A tryptophan on a β-strand marks this site on RsfS, the bacterial ribosomal silencing factor, with a leucine-bearing helical stretch to one side and charged strand residues to the other. The binder was a nanobody, numbered here sequentially along its chain. Every structure below, and every gain, loss or tie, was computed rather than measured.

Target: MAGRIASIASDRKAIDLVVVDLRGMVGYTDFFVVCSGNTERQTKAIHDAVYRELKDGAALLPRRSEGLGEARWILLDYLDVVLHVFTPDAREFYRLENLWGDAPKRVVE

Starting nanobody: EVQLVESGGGLVQAGGSLRLSCVASGITGGLKLPAWYRQPPGNERDWVATILMVLRLAADSVKGRFTVSRDNAKNTLYLQMNSLEPEDTATYYCWDDYRQIWGQGTLVTVSS

Predicted starting complex, target first:
């Protein structure tokens, strides 16, 4: 599922796309997919693409979606995978990935 | 200028509970990505729990026993620790990832 979310985001031109493997470290979820959209509009477009394709193609809805108002940091919680979409300045500001510096990471082209 | 001060640590029997607090002072805009870490005696600091927006995340080893929360009006991060085990004995630290600062720590000792 993380690979599918990453593929959808990549097709929508998400940048700096990383899959973080949190299994055995975080009890809430298995993976984060972290990426950037250059603008708040692009972060929303990435969110919308993932939401719609999983809903239409897999009948999957997220447990929650947060951050759509400002769209500087959007979060989609699919339980086993959490998608994070940042503007680049918000990504640098929050440094989410640093919290689990030892976690295996896979850069997605 | 900016300081994180932990409190609420102490000696507790196995199976007991403690609530830790981390008060942030000198912060404009509040804590951004706060986290709890712990350092068992003779070991490295390990991540324990964090809040990401509305998500409350905790390490596998404490899942279901520890709950992180925050009060934005008081710039305070909390850690509710239930069903404590001797393996939870550690100095617990508050962390602000954006500012890259630690608190001084509060010692929790869980006796068997």
């Amino acid at each position: 599922m993380a690979g599918r979310i990453a593929s959808i985001a990549s097709d929508r031109k998400a940048i700096d796309l990383v899959v973080v493997d949190l299994r055995g470290m975080v009890g809430y979820t298995d993976f984060f997919v972290v990426c950037s959209g250059n603008t708040e509009r692009q972060t929303k477009a990435i969110h919308d693409a993932v939401y719609r394709e999983l809903k239409d193609g897999a009948a999957l809805l997220p447990r929650r979606s947060e951050g759509l108002g400002e769209a500087r940091w959007i979060l989609l919680d699919y339980l086993d995978v959490v998608l994070h979409v940042f503007t680049p300045d918000a990504r640098e500001f929050y440094r989410l990935e640093n919290l689990w510096g030892d976690a295996p990471k896979r850069v997605v082209e | 200028e900016v300081q994180l001060v932990e409190s609420g640590g102490g000696l507790v029997q196995a199976g007991g509970s403690l609530r830790l607090s981390c008060v942030a002072s000198g912060i404009t805009g509040g804590l951004k990505l706060p986290a709890w870490y712990r350092q068992p005696p003779g070991n490295e600091r390990d991540w324990v729990a964090t809040i990401l927006m509305v998500l409350r995340l905790a390490a596998d080893s404490v899942k279901g026993r520890f709950t992180v929360s925050r009060d934005n009006a008081k710039n305070t991060l909390y850690l509710q620790m239930n069903s404590l085990e001797p393996e939870d004995t550690a100095t617990y630290y508050c962390w602000d990832d954006y500012r890259q600062i630690w608190g001084q720590g509060t010692l929790v000792t869980v006796s068997s």

In the starting model, the binder's CDR2 lay across the strands around target Trp73, while CDR1 and CDR3 met the helical stretch from Phe93 to Leu99. Framework residues reached target Val26, Gly27, Leu99 and Trp100. Each mutant was built on and compared with the reference, the best design up to that point.

In silico, leucine 33 to threonine with methionine 53 to arginine lowered affinity. Binder Leu33, in CDR1, had rested against target Leu96 and Leu99, and Met53, in CDR2, against Glu66, Trp73 and Leu75. Both mutations put polar groups into largely greasy surroundings, but the mutant could not be placed reliably, and the pair did not reveal which mattered.

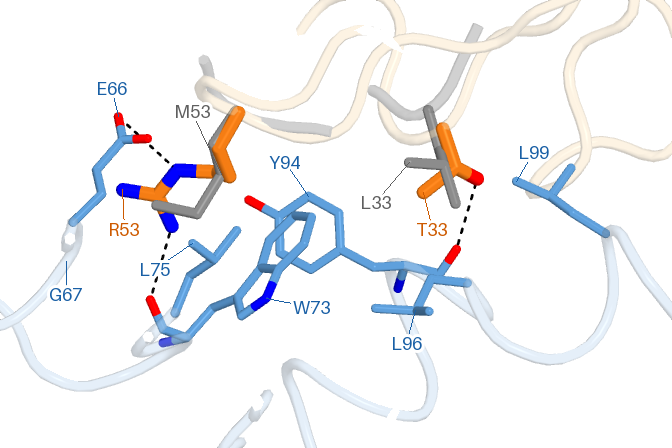
Leucine 33 to threonine and methionine 53 to arginine near target Trp73, Leu75, Leu96 and Leu99, with old side chains gray, new ones orange and target residues blue. In every panel, a dashed line is a polar contact in that particular model; some don't hold up in repeat predictions, and the text doesn't count them.

Methionine 53 to arginine was then examined alone, and the predicted result was a loss against the reference. Arginine might in principle pair with target Glu66, but no dependable pose emerged to show what replaced the methionine's contacts. The cost in this background went unexplained.

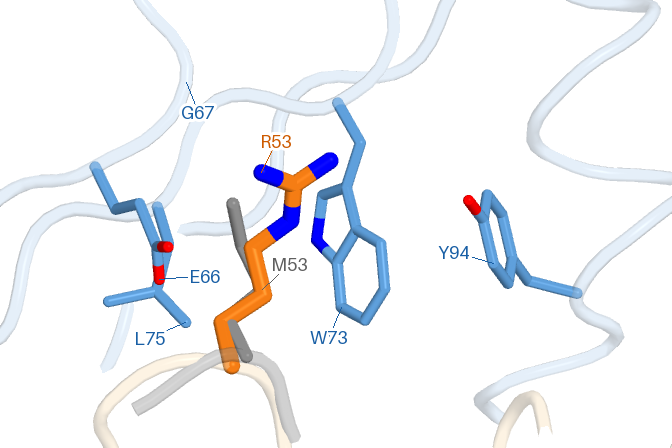
Methionine 53 to arginine, with target Glu66, Trp73 and Leu75.

Leucine 52 to phenylalanine seemed, in the model, to hurt binding. This CDR2 leucine sat among target Phe32, Trp73 and Leu96. The mutant's placement was uncertain, though a rigid ring may simply have been too large for that hydrophobic recess.

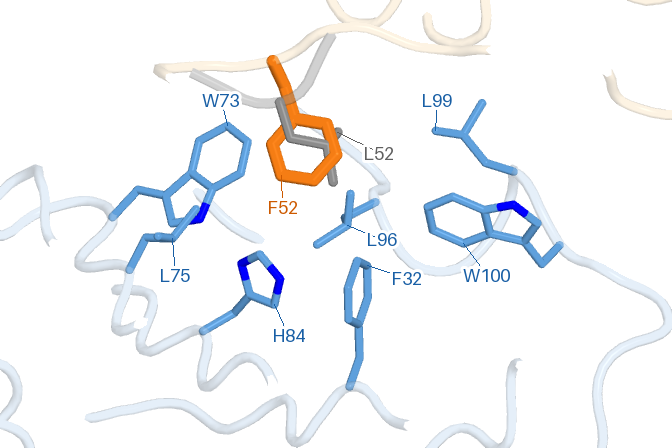
Leucine 52 to phenylalanine, with target Phe32, Trp73 and Leu96.

When alanine 35 to isoleucine was made with leucine 55 to proline, predicted binding fell sharply. Binder Ala35, in CDR1, had only grazed target Leu99, whereas Leu55, in CDR2, lay against Tyr28, Arg64, Leu75 and Val82. No credible complex was found. Proline could have distorted the loop, or isoleucine crowded its neighbours.

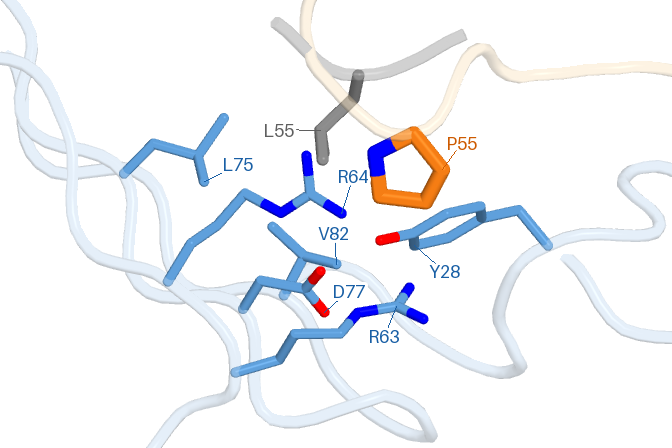
Leucine 55 to proline, laid onto the reference pose, with target Tyr28, Arg64, Leu75 and Val82.

The computed consequence of leucine 55 to phenylalanine with alanine 59 to proline was much weaker binding. Binder Ala59, also in CDR2, had brushed target Met25 and Gly27. With no trustworthy pose, either an oversized ring in the Leu55 pocket or a constrained backbone at 59 remained plausible.

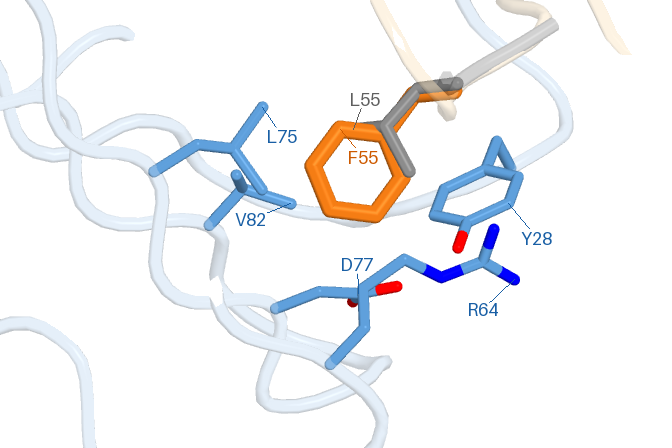
Leucine 55 to phenylalanine, laid onto the reference pose, with target Tyr28, Leu75 and Val82.

For this binder, leucine 52 to glycine with tyrosine 98 to serine greatly hindered modelled binding. Glycine removed the side chain nestled against target Phe32, Trp73 and Leu96, and serine removed the CDR3 ring that met Phe93. An emptied recess was a reasonable suspect, but the pose was unresolved and neither mutation was tested alone.

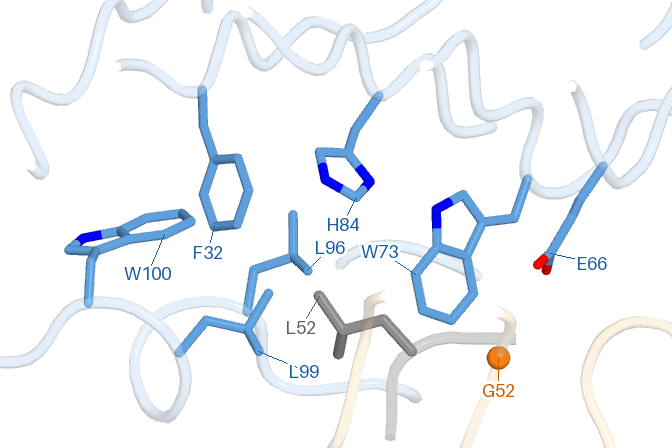
Leucine 52 to glycine, with target Phe32, Trp73 and Leu96.

In the calculation, lysine 32 to arginine with leucine 33 to aspartate lowered affinity severely. Binder Lys32, in CDR1, had leaned on target Phe93 and Tyr94, and arginine kept its charge. Aspartate was the harsher change, since a carboxylate would be costly to bury beside Leu96 and Leu99, although no reliable structure supported that inference.

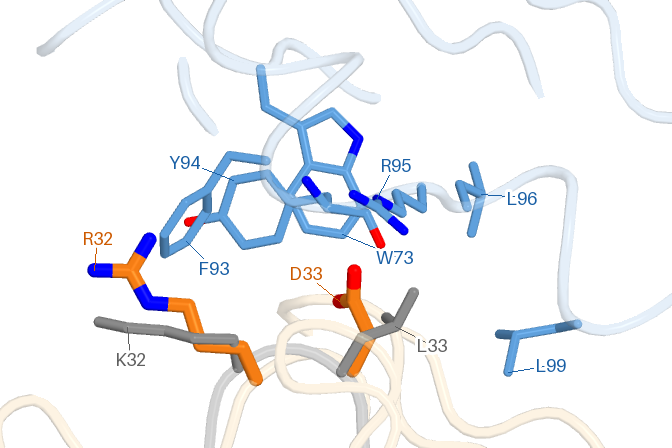
Leucine 33 to aspartate and lysine 32 to arginine, laid onto the reference pose, with target Phe93, Tyr94, Leu96 and Leu99.

For methionine 53 to leucine, predicted binding came out level with the reference. Leucine touched target Glu66, Trp73 and Leu75 just as methionine had, suggesting that the sulfur contributed nothing special. Methionine was retained.

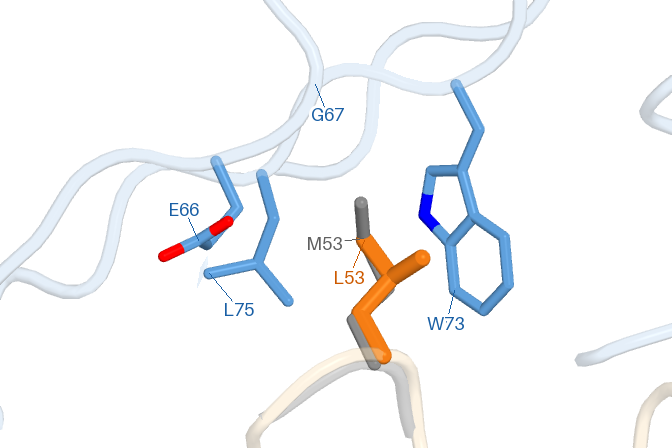
Methionine 53 to leucine, with target Glu66, Trp73 and Leu75.

Leucine 33 to valine with tyrosine 98 to alanine appeared to help computed binding a great deal. Binder Val33 kept target Leu99 and exchanged Leu96 for Trp73 and Tyr94, while Ala98 still reached Phe93. Elsewhere, binder Gln100 gained contact with Arg95 and Leu55 lost Arg64. Smaller side chains may have let the loops settle better against the helix, though the credit could not be divided. Both mutations entered the reference.

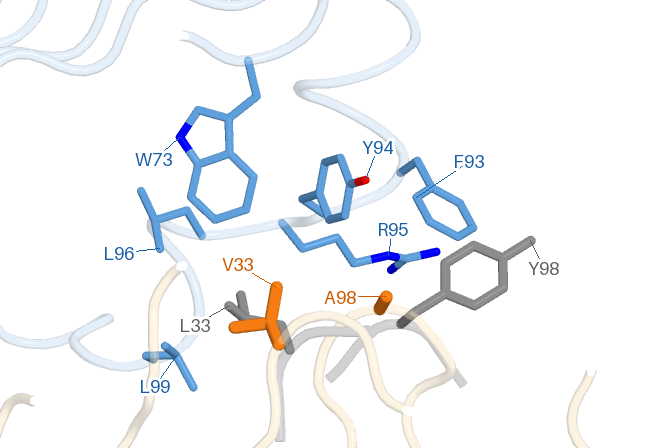
Leucine 33 to valine and tyrosine 98 to alanine, with target Trp73, Phe93, Tyr94 and Leu99.

With leucine 57 to valine and aspartate 97 to phenylalanine, predicted binding dropped steeply. In the reference, CDR2 Leu57 met target Val26, Tyr28 and Trp100, and CDR3 Asp97 lay against Arg95 and Leu99 while hydrogen bonding to Asn98. The mutant found no convincing pose. Valine would have had less reach, and phenylalanine could not have made that hydrogen bond.

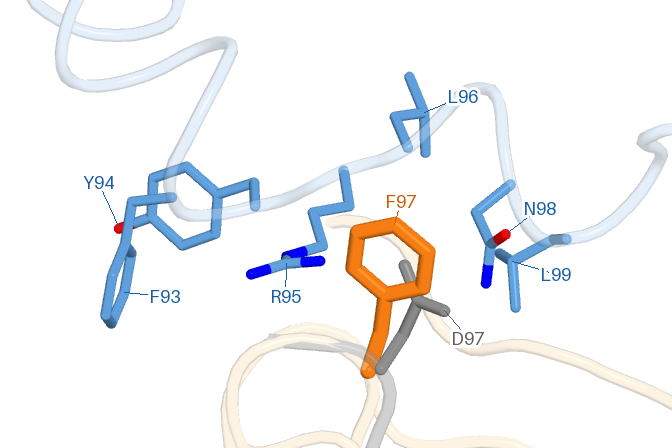
Aspartate 97 to phenylalanine, laid onto the reference pose, with target Arg95, Asn98 and Leu99.

Aspartate 97 to asparagine strengthened binding in the model. Binder Asn97 kept the hydrogen bond to target Asn98 and the contact with Leu99, and added hydrogen bonds to the backbone of Tyr94 and Arg95. An amide can donate to backbone carbonyls where a carboxylate cannot, which probably explained the gain. This became the reference.

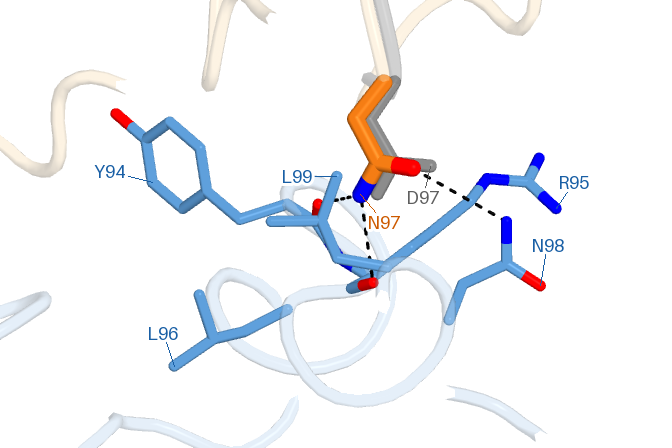
Aspartate 97 to asparagine, with target Tyr94, Arg95, Asn98 and Leu99.

Lysine 32 to tyrosine was predicted to be neutral for this binder. The ring lay against target Phe93 and Tyr94, as the lysine had, so an aromatic partner apparently offered them no more than an aliphatic stem. Lysine stayed.

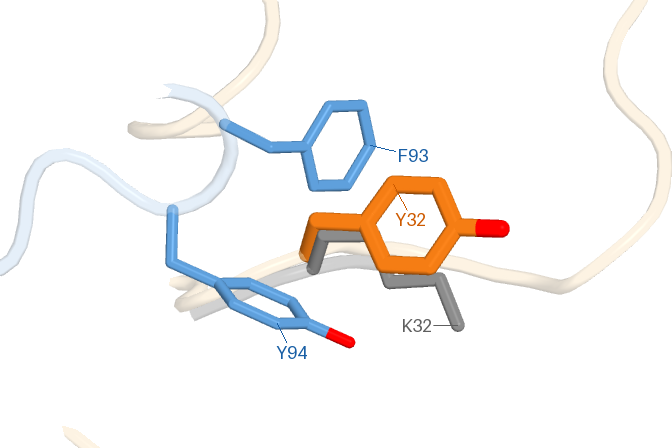
Lysine 32 to tyrosine, with target Phe93 and Tyr94.

In silico, valine 54 to tryptophan with asparagine 97 to tyrosine reduced affinity heavily. Binder Val54, in CDR2, had rested on target Glu66, and Asn97 had hydrogen bonded to Tyr94, Arg95 and Asn98. The complex could not be modelled with confidence. Either ring might have been too bulky, and tyrosine was unlikely to reproduce the amide's bonds.

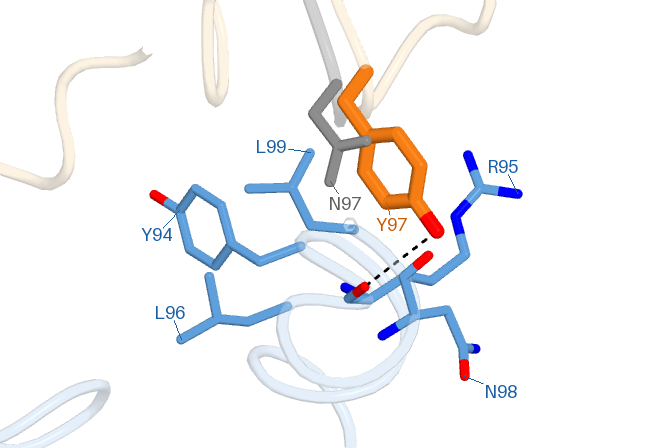
Asparagine 97 to tyrosine, with target Tyr94, Arg95 and Asn98.

Binding of the lysine 32 to leucine mutant was computed to be on a par with the reference. Leucine kept target Phe93 but let go of Tyr94. Neither that contact nor the positive charge seemed important here, and the mutation was not kept.

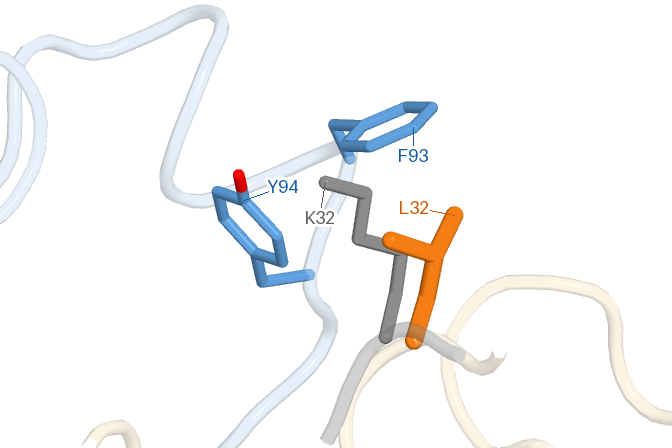
Lysine 32 to leucine, with target Phe93 and Tyr94.

Valine 54 to threonine looked helpful to predicted binding. Threonine still rested on target Glu66, but now hydrogen bonded to Arg64 and Glu66 through both backbone and side-chain groups. Swapping a methyl for a hydroxyl preserved the shape and presumably suited this charged patch of strand better. The mutation was carried forward.

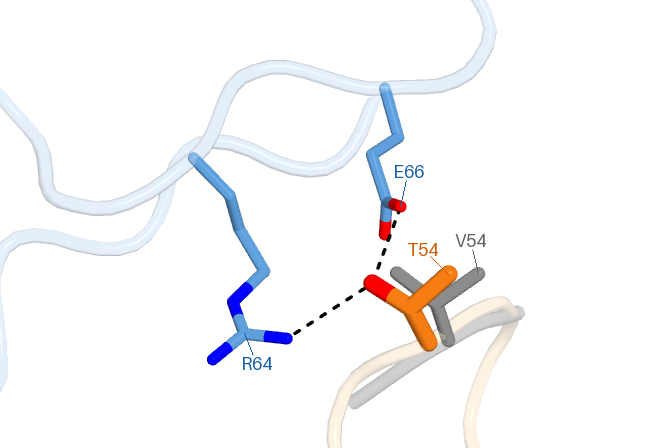
Valine 54 to threonine, with target Arg64 and Glu66.

On changing alanine 98 to lysine, modelled binding went down. Binder Ala98 had by now been touching both target Phe93 and Tyr94. Lysine held only Phe93, and binder Thr50 also lost its contact with Trp100. The long, charged chain may have nudged the nanobody out of its close fit.

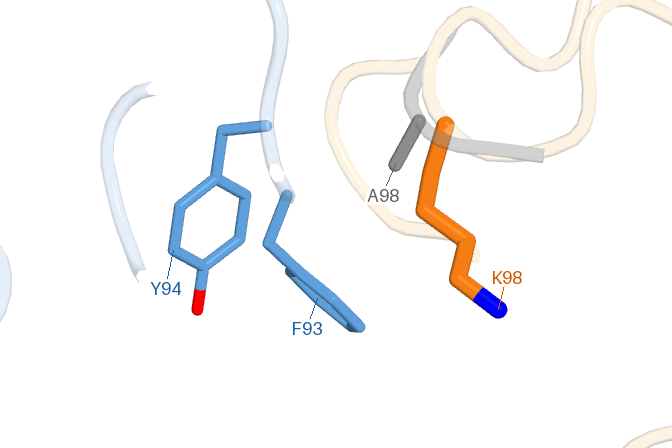
Alanine 98 to lysine, with target Phe93 and Tyr94.

Methionine 53 to arginine, made in the current reference, preserved predicted binding. Arginine kept target Glu66 and Trp73 and gave up Gly67 and Leu75, but formed a salt bridge with Glu70 and a hydrogen bond to the Trp73 backbone. Polar gains seemed to offset lost packing, and methionine stayed. The same mutation had been unfavourable in the starting design, so its effect evidently depended on the rest of the interface.

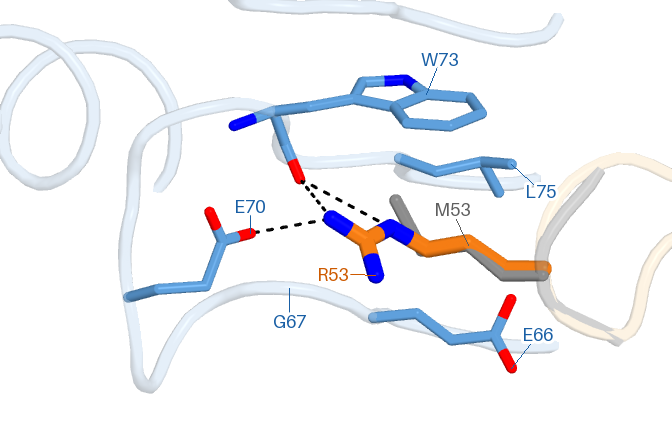
Methionine 53 to arginine, with target Glu66, Glu70, Trp73 and Leu75.

For this binder, leucine 55 to glutamate with leucine 57 to histidine was predicted to hinder binding badly. Binder Glu55 formed salt bridges with target Arg63 and Arg64, but lost Tyr28, Leu75 and Val82 and sat near the like charge of Asp77. His57 kept only Tyr28, giving up Val26, Phe32 and Trp100. Binder Leu52 also came away from Phe32 and Leu96, and Met53 from Gly67. The salt bridges apparently could not pay for so much lost hydrophobic contact.

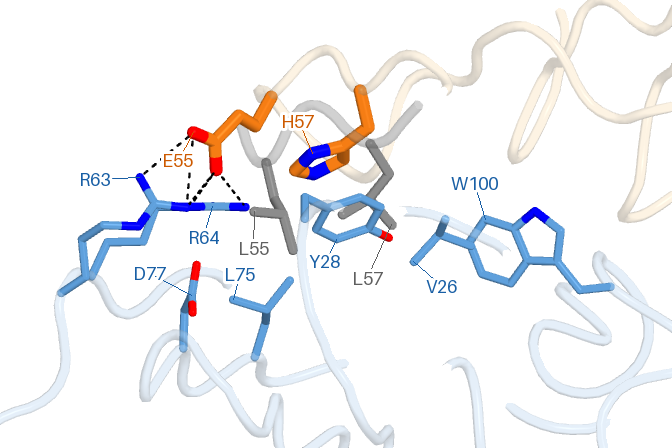
Leucine 55 to glutamate and leucine 57 to histidine, with target Tyr28, Arg63, Arg64, Asp77 and Trp100.

The best design overall combined leucine 33 to valine, valine 54 to threonine, aspartate 97 to asparagine and tyrosine 98 to alanine. It was predicted to bind far better than the start, with a confidently modelled interface.

Final nanobody: EVQLVESGGGLVQAGGSLRLSCVASGITGGLKVPAWYRQPPGNERDWVATILMTLRLAADSVKGRFTVSRDNAKNTLYLQMNSLEPEDTATYYCWDNARQIWGQGTLVTVSS

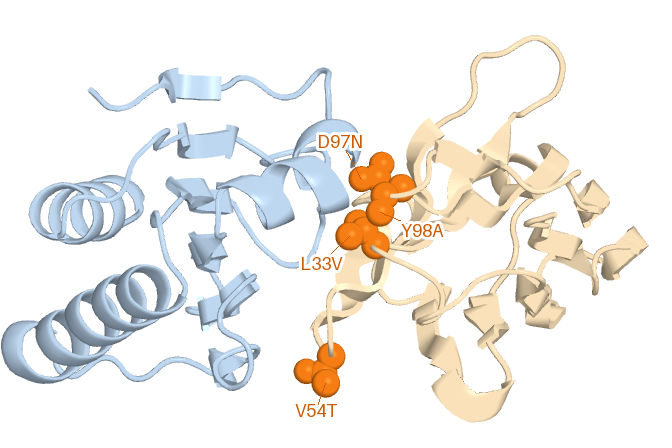
The final complex, with the target pale blue, the binder pale orange and side chains that differ from the start as orange spheres.

The predictions favoured a hydrophobic CDR2, with leucines at binder positions 52, 55 and 57 covering target Tyr28, Phe32, Trp73, Leu75 and Trp100. Every mutant that altered one of them fared worse, though only position 52 was changed alone. Unmutated framework residues Tyr37 and Trp47 supported this core against target Leu99, Val26 and Trp100. Beside the helix, the models preferred valine at binder 33 together with alanine at 98. They also rewarded compact, neutral hydrogen bonders: threonine at 54 for target Arg64 and Glu66, and asparagine at 97 for Asn98 and the backbone of Tyr94 and Arg95.

Binder position 32 accepted lysine, tyrosine or leucine, and 53 accepted methionine, leucine or, in the later background, arginine. The predictions argued against phenylalanine at 52 and lysine at 98. On the weaker evidence of paired mutations, they also disfavoured polar residues at 33, 55 and 57, large rings at 54 and 97, and prolines in CDR2.